The target is a clan AA aspartic protease from Thermoprotei, and the sequence shown may be only one domain of it.

Target sequence: MKYKYDENIKPPMPKIVAKIWTPKMGDFELELMVDTGFSGEVLIPYHLYDELKLTLLEVPDKYFGILPVGIPIILHTAITEVSIGELKFKVHVHSHPLISKRLAGRKLLNQLKILLNGPKKELEIL

Starting binder, a 66-residue minibinder: NNSDEEEKERERQASLKILRKLIARKRREYLRAARDGENSAMPYAIWQAAKILYEGVKHGAKLIII

Co-folded model of the target and the binder:
Amino acid sequence: MKYKYDENIKPPMPKIVAKIWTPKMGDFELELMVDTGFSGEVLIPYHLYDELKLTLLEVPDKYFGILPVGIPIILHTAITEVSIGELKFKVHVHSHPLISKRLAGRKLLNQLKILLNGPKKELEIL
Amino acid sequence: NNSDEEEKERERQASLKILRKLIARKRREYLRAARDGENSAMPYAIWQAAKILYEGVKHGAKLIII
């Protein structure tokens, strides 16, 4: 599977296309930026998390986040299925009103063999 | 199983280490700002919140780096 970088970001940023199963819409397709600095699996903005009714899939376990400037937050966390092509994963999806990014993090990325082809601005899942 | 429990304990200890470093850093930022007559409210608030998160992680909460 191959995915083009997001060239609207400078420098261009590697991304994947994934489907998240949601109560409101079933499979919902979105782009996730590949971010090895994010230690979780999936992170999305709260307006999207709320609109898709992921609040119905929330778990009782407590998750805290540390934002880039050290600001601590309490994370909303749901468990659902994510598909990347034919690959399927049960993942934690985190969110908070201060979150503006859509990220795929190390707990998901470490389950994949990923080639970053910088000259072609392509990410390949092997 | 035993390897899952060991992994959870390693994650908890790594998270506590991250929070100890954050606590120490924000305490120093607060003390410097307070000494220099600068606004110290934000580093104070982060320092206190990080202590609360530390206790939460000791009791099973998970820490995510964003």

Every structure here is a computed model, and every verdict on binding is inferred from such models, not measured at the bench.

## Trial 1: I64Q/I66L

Once I64Q/I66L is made, the interaction with the target is predicted to be undermined, so the starting design stays the parent. I64 sits in the binder's C-terminal strand, where it pairs through its backbone with the target's F64 and I66 and rests its side chain against F38, G40, Y63, L75 and H94. I66, in the loop just after, reaches the target's F38, L43, L67, L75 and I99. The variant has no reliably placed pose, so its new contacts cannot be read. A likely factor is glutamine's polar side chain replacing a greasy one in mostly nonpolar surroundings, but the two substitutions are not separated.

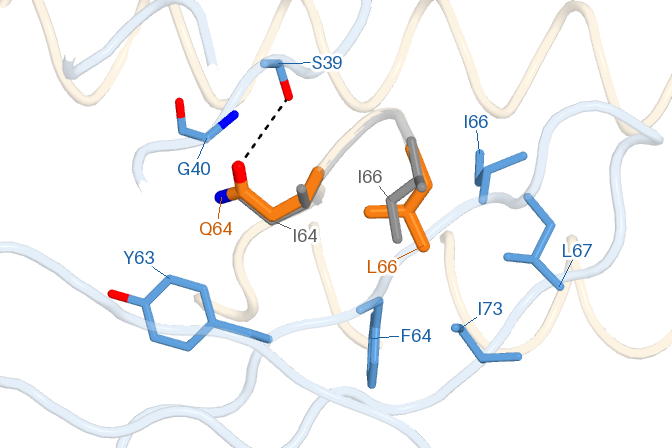
I64Q and I66L near the target's S39, G40, Y63, F64, I66, L67 and I73, with the old side chains in gray, the new ones in orange and the target's residues in blue. Here and below, any dashes link polar atoms that lie close in one sampled model; the text follows the consensus of the predictions, so the two can differ.

## Trial 2: A61Y

Under A61Y, the interface with the target is predicted to become much weaker, and the parent is unchanged. A61 lies in the loop leading into the binder's C-terminal strand, where its small side chain sits against the target's K62 and F64. With tyrosine there, the model no longer settles on a trustworthy arrangement. Since this is the only substitution, the loss belongs to it. The probable reason is size: tyrosine is far bulkier than alanine, and this spot may have little room to spare.

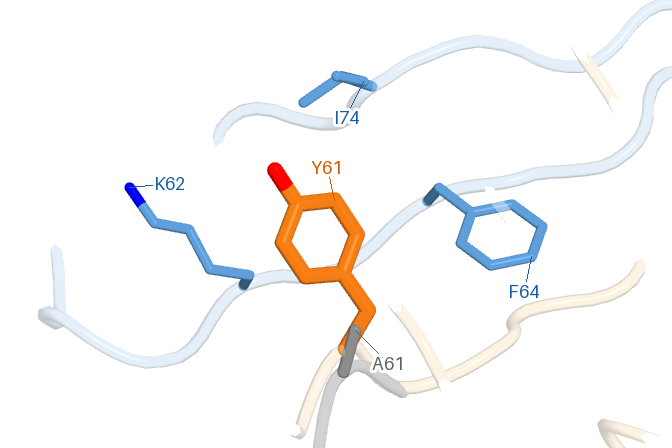
A61Y beside the target's K62, F64 and I74.

## Trial 3: L53M

Binding of this binder to the target, given L53M, is predicted to rise, and the variant becomes the new parent. Residue 53 is in the binder's second helix, against the target's F64 and P72. Leucine and methionine touch the same two residues, so the list of contacts does not account for the gain. One inference is that methionine, nonpolar like leucine but unbranched and more flexible, settles a little better against this greasy surface.

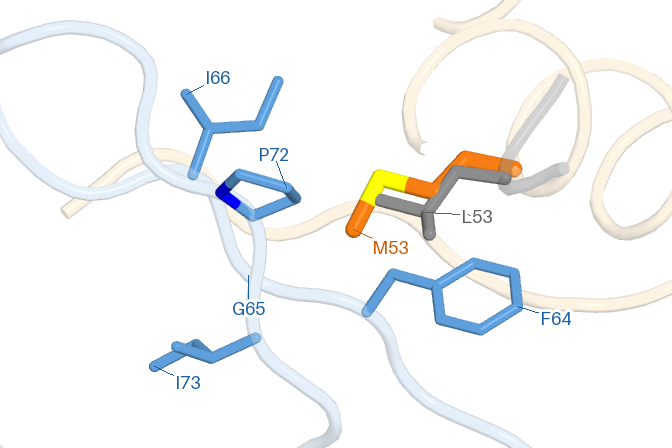
L53M against the target's F64, G65, I66, P72 and I73.

## Trial 4: I65W/I66H

The interface with the target after I65W/I66H is predicted to be much less stable, so the L53M design remains the parent. I65, in the C-terminal strand, bonds through its backbone to the target's S39 and lays its side chain on S39 and I66. Its neighbor I66 fills the nonpolar site formed by the target's F38, L43, L67, L75 and I99. No dependable pose emerges for the variant. Tryptophan is much larger than isoleucine, and histidine is more polar; either could plausibly be at fault, and the pair cannot tell us which.

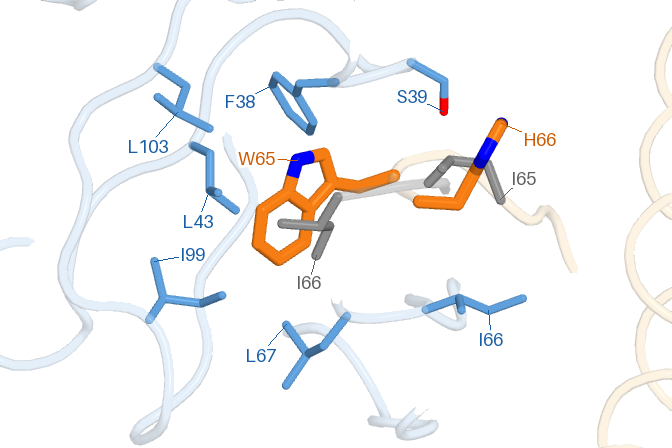
I65W and I66H, laid onto the earlier design's pose, near the target's F38, S39, L43, I66, L67, I99 and L103.

## Trial 5: I66R

Once I66R is made, the interaction with the target is predicted to be severely undermined; the parent holds. This time binder position 66 changes alone. Isoleucine there touches only nonpolar target side chains: F38, L43, L67, L75 and I99. Arginine brings a long, positively charged side chain, and the model loses its confident placement. The likely explanation is that a charge is costly to bury among greasy residues that offer it no partner.

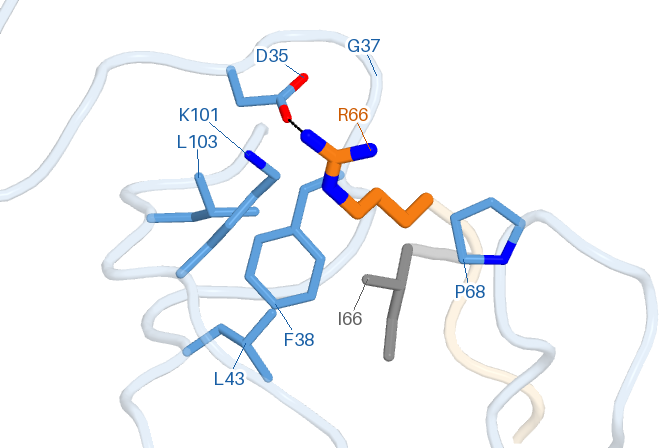
I66R near the target's D35, G37, F38, L43, P68, K101 and L103.

## Trial 6: L22G/M53D

Under L22G/M53D, the interface with the target is predicted to become much weaker, and the parent is kept. L22, in the binder's first helix, makes only slight contact with the target's I66 and G70. M53, in the second helix, lies on F64 and P72. Neither replacement can be placed with confidence. Aspartate puts a negative charge where a nonpolar side chain met nonpolar residues, which probably hurts. Glycine also removes a whole side chain and tends to loosen helices, so the blame cannot be divided.

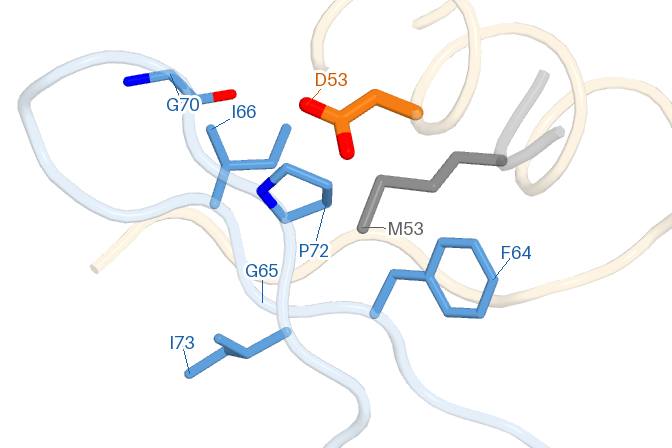
M53D near the target's F64, G65, I66, G70, P72 and I73.

## Trial 7: A49Y

Binding of this binder to the target, given A49Y, is predicted to drop, and the parent carries on. A49 is in the second helix, with its small side chain against the target's P72. Here the model does hold together, and tyrosine still rests on P72. Yet the far larger side chain reaches no additional target residue. A reasonable inference is that the extra bulk has to be accommodated without any new contact to pay for it.

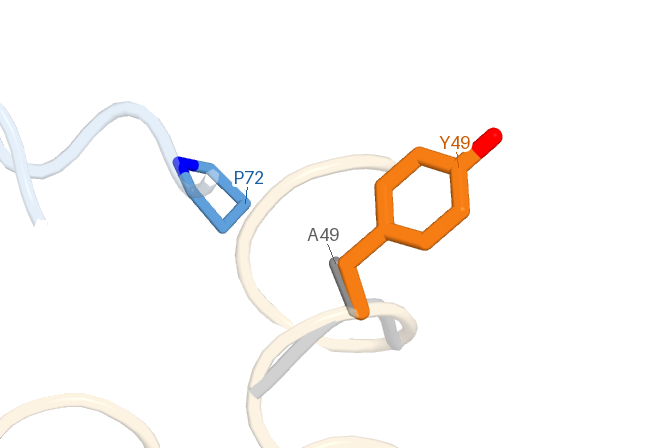
A49Y against the target's P72.

## Trial 8: K62L/I66Y

The interface with the target after K62L/I66Y is predicted to be much less stable, so the parent does not change. The binder's K62 opens the C-terminal strand: its backbone pairs with the target's own K62 and F64, and its side chain lies along Y63. I66 occupies the nonpolar site around the target's F38, L43, L67, L75 and I99. The variant gives no trustworthy pose. Tyrosine is larger than isoleucine and carries a polar hydroxyl, which may suit that site poorly, though the loss of the lysine could matter as well.

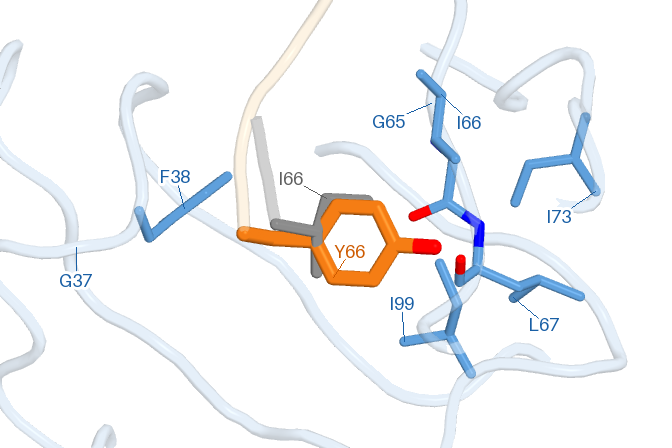
I66Y near the target's G37, F38, G65, I66, L67, I73 and I99.

## Trial 9: K62L/I66F

Once K62L/I66F is made, the interaction with the target is predicted to be badly undermined, and the parent stands. This differs from the previous variant only in carrying phenylalanine, which lacks tyrosine's hydroxyl, at binder position 66. The outcome is just as poor, again without a confident pose. Removing the hydroxyl is therefore no rescue. Either the aromatic ring is too bulky for the site that isoleucine fills, or K62L is harmful by itself; both variants contain it, so the question stays open.

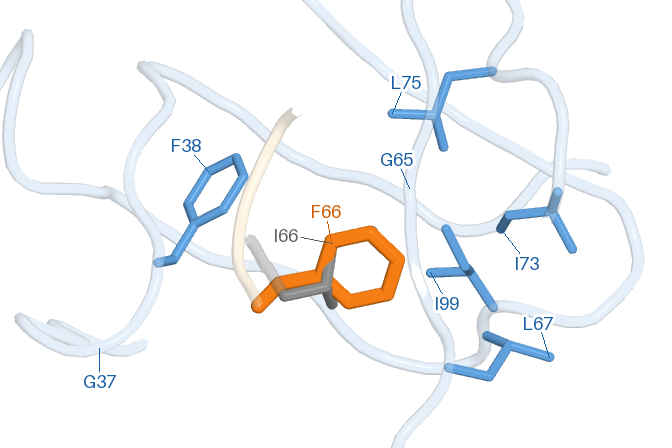
I66F near the target's G37, F38, G65, L67, I73, L75 and I99.

## Trial 10: E11K/I65V

Under E11K/I65V, the interface with the target is predicted to become weaker, and the parent remains. E11, in the first helix, forms a salt bridge with the target's K107. Lysine at that position has no steady contact, as expected when two positive charges face each other. At position 65, valine keeps the backbone bonds to the target's S39 but gives up the side-chain contacts with S39 and I66. Elsewhere, the binder's K26 gains a hydrogen bond to the backbone of V69, while its I66 loses I99. The broken salt bridge is the likeliest cause, but I65V is not cleared by this test.

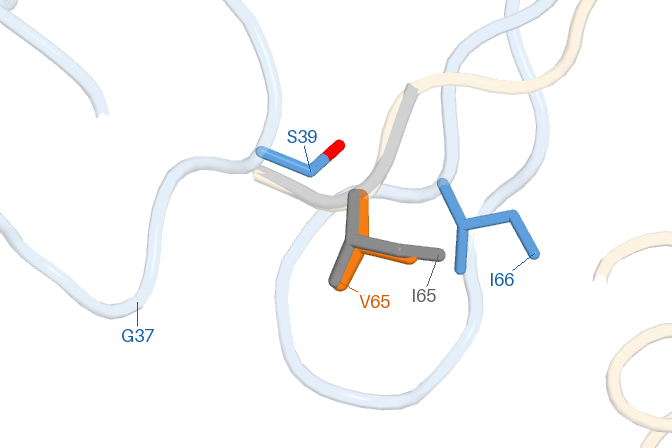
I65V near the target's G37, S39 and I66.

## Trial 11: I52D/I64V

Binding of this binder to the target, given I52D/I64V, is predicted to rise, and the variant becomes the new parent. Residue 52, in the second helix, has no steady target contact before or after. In the strand, V64 keeps the backbone pairing with the target's F64 and I66 and stays against F38, L75 and H94, but lets go of G40 and Y63. The binder's V57 now touches F64. Valine is slightly smaller than isoleucine and equally greasy, so it plausibly still suits the site. Which substitution brings the gain is unknown.

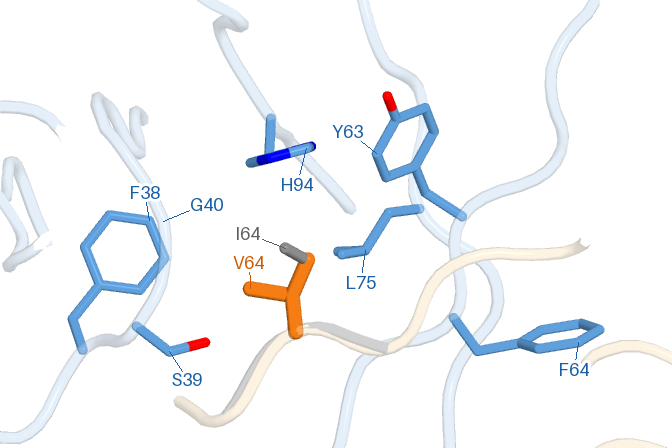
I64V near the target's F38, S39, G40, Y63, F64, L75 and H94.

## Trial 12: I65L

The interface with the target after I65L is predicted to be about as stable as before, so the parent is retained. Leucine keeps the backbone bonds to the target's S39 and still rests on that residue, but no longer on I66. The binder's L22, over in the first helix, picks up I66 instead. Leucine and isoleucine are equally nonpolar and the same size, which fits an even result.

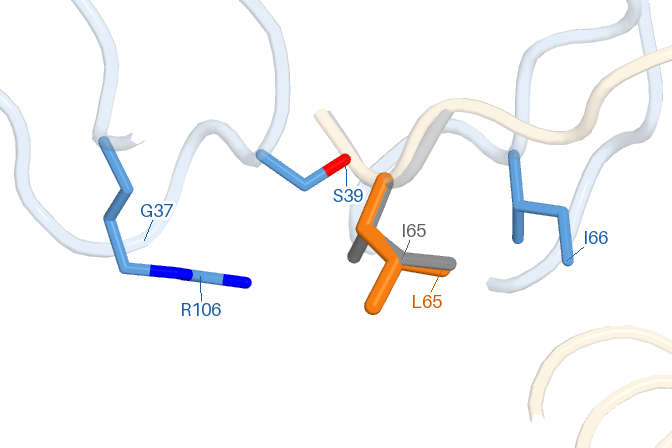
I65L near the target's G37, S39, I66 and R106.

## Trial 13: A61I/I65M

Once A61I/I65M is made, the interaction with the target is predicted to be undermined, and the parent stays in place. In the loop, isoleucine touches the target's K62 and F64 as alanine does, and adds Y63. Methionine at 65 preserves every contact isoleucine made there. The one listed loss is in the second helix, where the binder's M53 comes away from I73. More contact at 61 does not bring a better result. Crowding by the larger residue at 61 is a possible reason, though I65M may contribute.

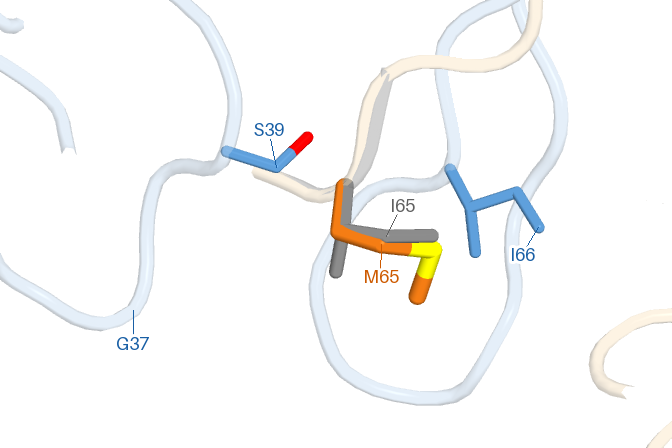
I65M near the target's G37, S39 and I66.

## Trial 14: A14E

Under A14E, the interface with the target is predicted to become neither stronger nor weaker, and the parent is kept. Position 14, in the first helix, has no steady contact with the target as alanine or as glutamate. A new negative charge that meets nothing on the target would be expected to change little, and that is what the model shows.

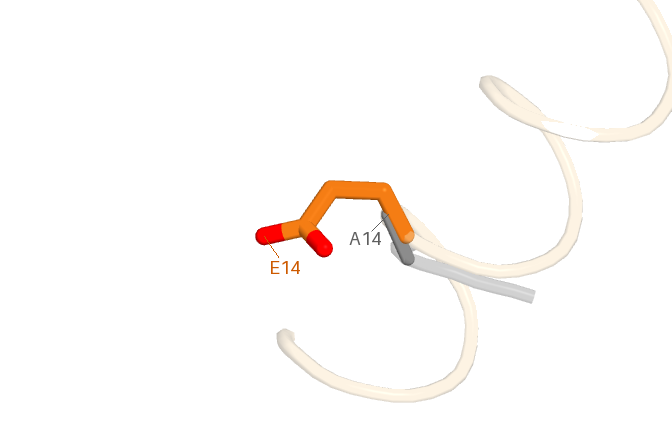
A14E on the binder's first helix, with no target residue close enough to be drawn.

## Trial 15: K26L/L63H

Binding of this binder to the target, given K26L/L63H, is predicted to drop sharply; the parent is unchanged. K26, in the first helix, only grazes the target's V69 and G70. L63, in the C-terminal strand, sits against F64 and I66. The variant has no pose worth reading. Histidine is more polar than leucine and probably a poorer match for two greasy neighbors, but K26L changes at the same time and its share is unknown.

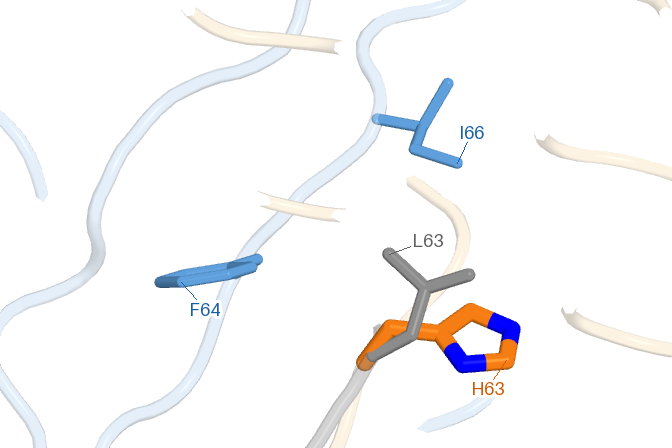
L63H near the target's F64 and I66.

## Trial 16: A24K/I65V

The interface with the target after A24K/I65V is predicted to be more stable, and this variant becomes the new parent. K24, in the first helix, has no steady target contact, just like the alanine before it. V65 keeps its backbone bonds to the target's S39 while its side chain lets go of S39 and I66. In exchange, the binder's L22 now rests on I66 and its K26 on G70. I65V came out on the losing side alongside E11K, so it is evidently tolerable in better company. Whether it or A24K produces this gain is not resolved.

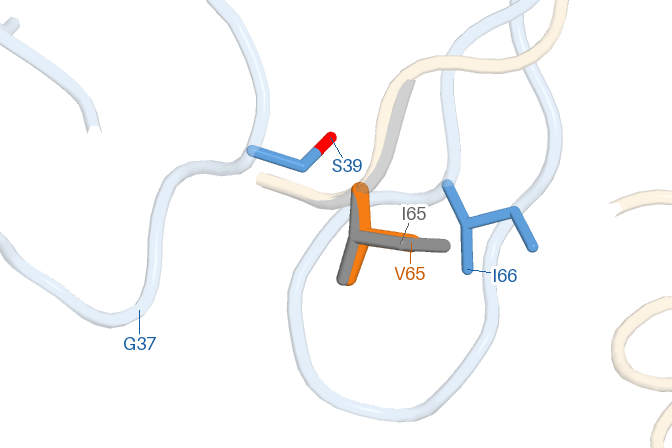
I65V near the target's G37, S39 and I66.

## Trial 17: V65A

Once V65A is made, the interaction with the target is predicted to be greatly undermined, so the parent holds. The backbone bonds to the target's S39 survive, yet the surroundings shift: the binder's V64 loses its backbone pairing with I66, K26 leaves G70, and the binder's I66 trades F38 for L75. Only one residue changes, so side-chain size matters here even though valine itself shows no steady side-chain contact. Alanine is probably too small to hold the strand's neighborhood in place.

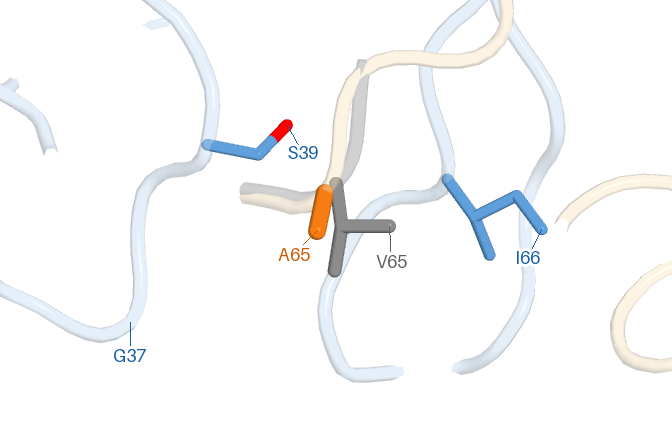
V65A near the target's G37, S39 and I66.

## Trial 18: L19I

Under L19I, the interface with the target is predicted to become stronger, and the variant becomes the new parent. L19, in the first helix, merely brushes the target's I66; isoleucine has no steady contact at all. In the second helix, the binder's M53 gains I66 while its I46 loses P72. One contact gained and one lost do not explain the improvement, and the swap between two equally greasy, equally sized residues gives no firm clue.

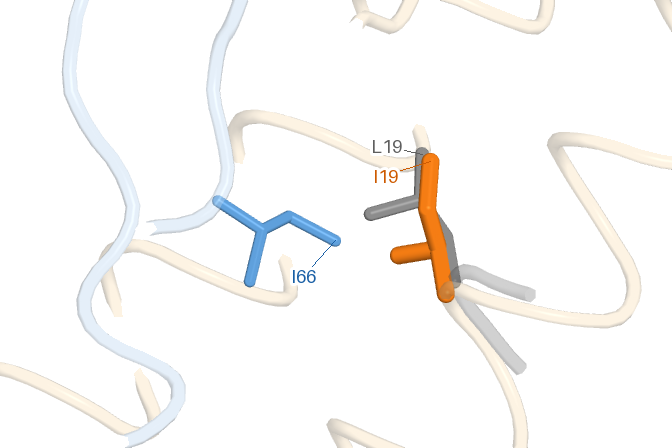
L19I near the target's I66.

## Trial 19: D52T/M53F

Binding of this binder to the target, given D52T/M53F, is predicted to drop sharply, and the parent stays. In the second helix, D52 barely meets the target's F64, and threonine meets nothing steadily. Phenylalanine at 53 keeps F64 and P72, loses I66, and adds I73 and I74. The binder's I46 regains P72, but its K26 leaves G70. Contacts are gained as well as lost, so their number does not explain the size of the fall. Phenylalanine's rigid ring may fit less well than flexible methionine, with D52T as a second suspect.

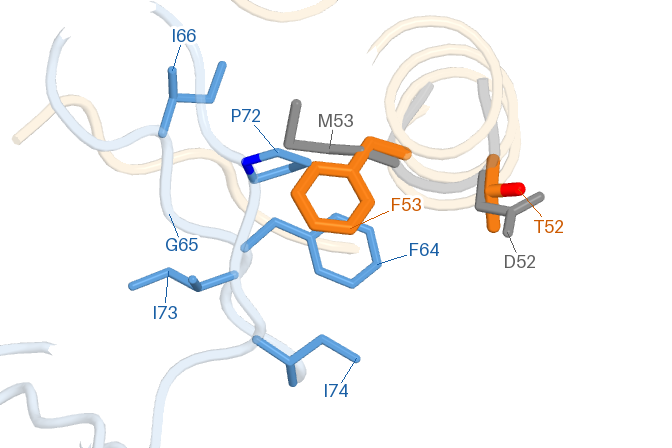
D52T and M53F near the target's F64, G65, I66, P72, I73 and I74.

## The best design

The L19I variant is the overall best. It carries L19I, A24K, I52D, L53M, I64V and I65V relative to the start, and its predicted interface is far stronger.

Final binder: NNSDEEEKERERQASLKIIRKLIKRKRREYLRAARDGENSAMPYAIWQAAKDMYEGVKHGAKLVVI

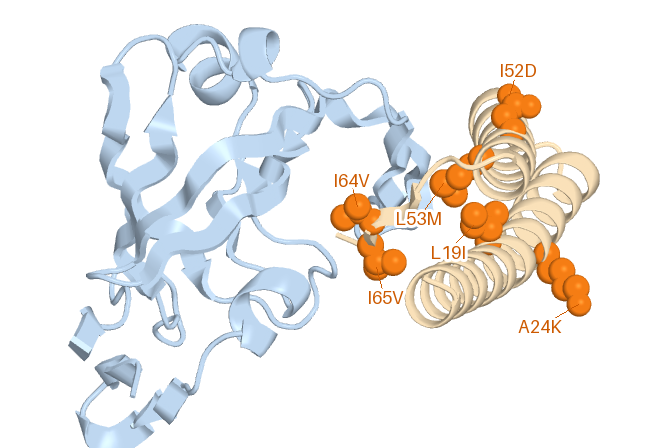
The whole final complex, with the target in pale blue, the binder in pale orange and the side chains that differ from the start as orange spheres.

## What this target wants from a binder

The predictions favor a binder whose C-terminal strand pairs with the target's strand around K62, F64 and I66, backed by two helices.

In that strand, medium-sized nonpolar side chains do best. Position 65 is the clearest case: leucine matches isoleucine, valine sits in the best design, and alanine alone is very costly. Valine also serves at 64. Leucine at 63 and lysine at 62 are worth keeping, though their replacements were only tried in pairs. At 66, isoleucine suits the nonpolar site around F38, L43 and L67. Arginine clearly fails there; leucine, histidine, tyrosine and phenylalanine appear only in losing pairs.

On the second helix, position 53 favors flexible, nonpolar methionine over leucine, while aspartate and phenylalanine both come with heavy losses in pairs. Position 49 favors a small residue beside P72. So does position 61 in the loop, where tyrosine is strongly disfavored.

On the first helix, a negative charge at 11 answers the target's K107, and K26 and L22 support the region around I66, V69 and G70. Residues with little or no target contact can still matter, as L19I shows, while A14E shows that others hardly do.

What the predictions advise against is charge among the greasy residues, bulk where alanine fits, and too small a side chain at 65. They also warn against counting contacts: several variants keep or add them and still fall behind.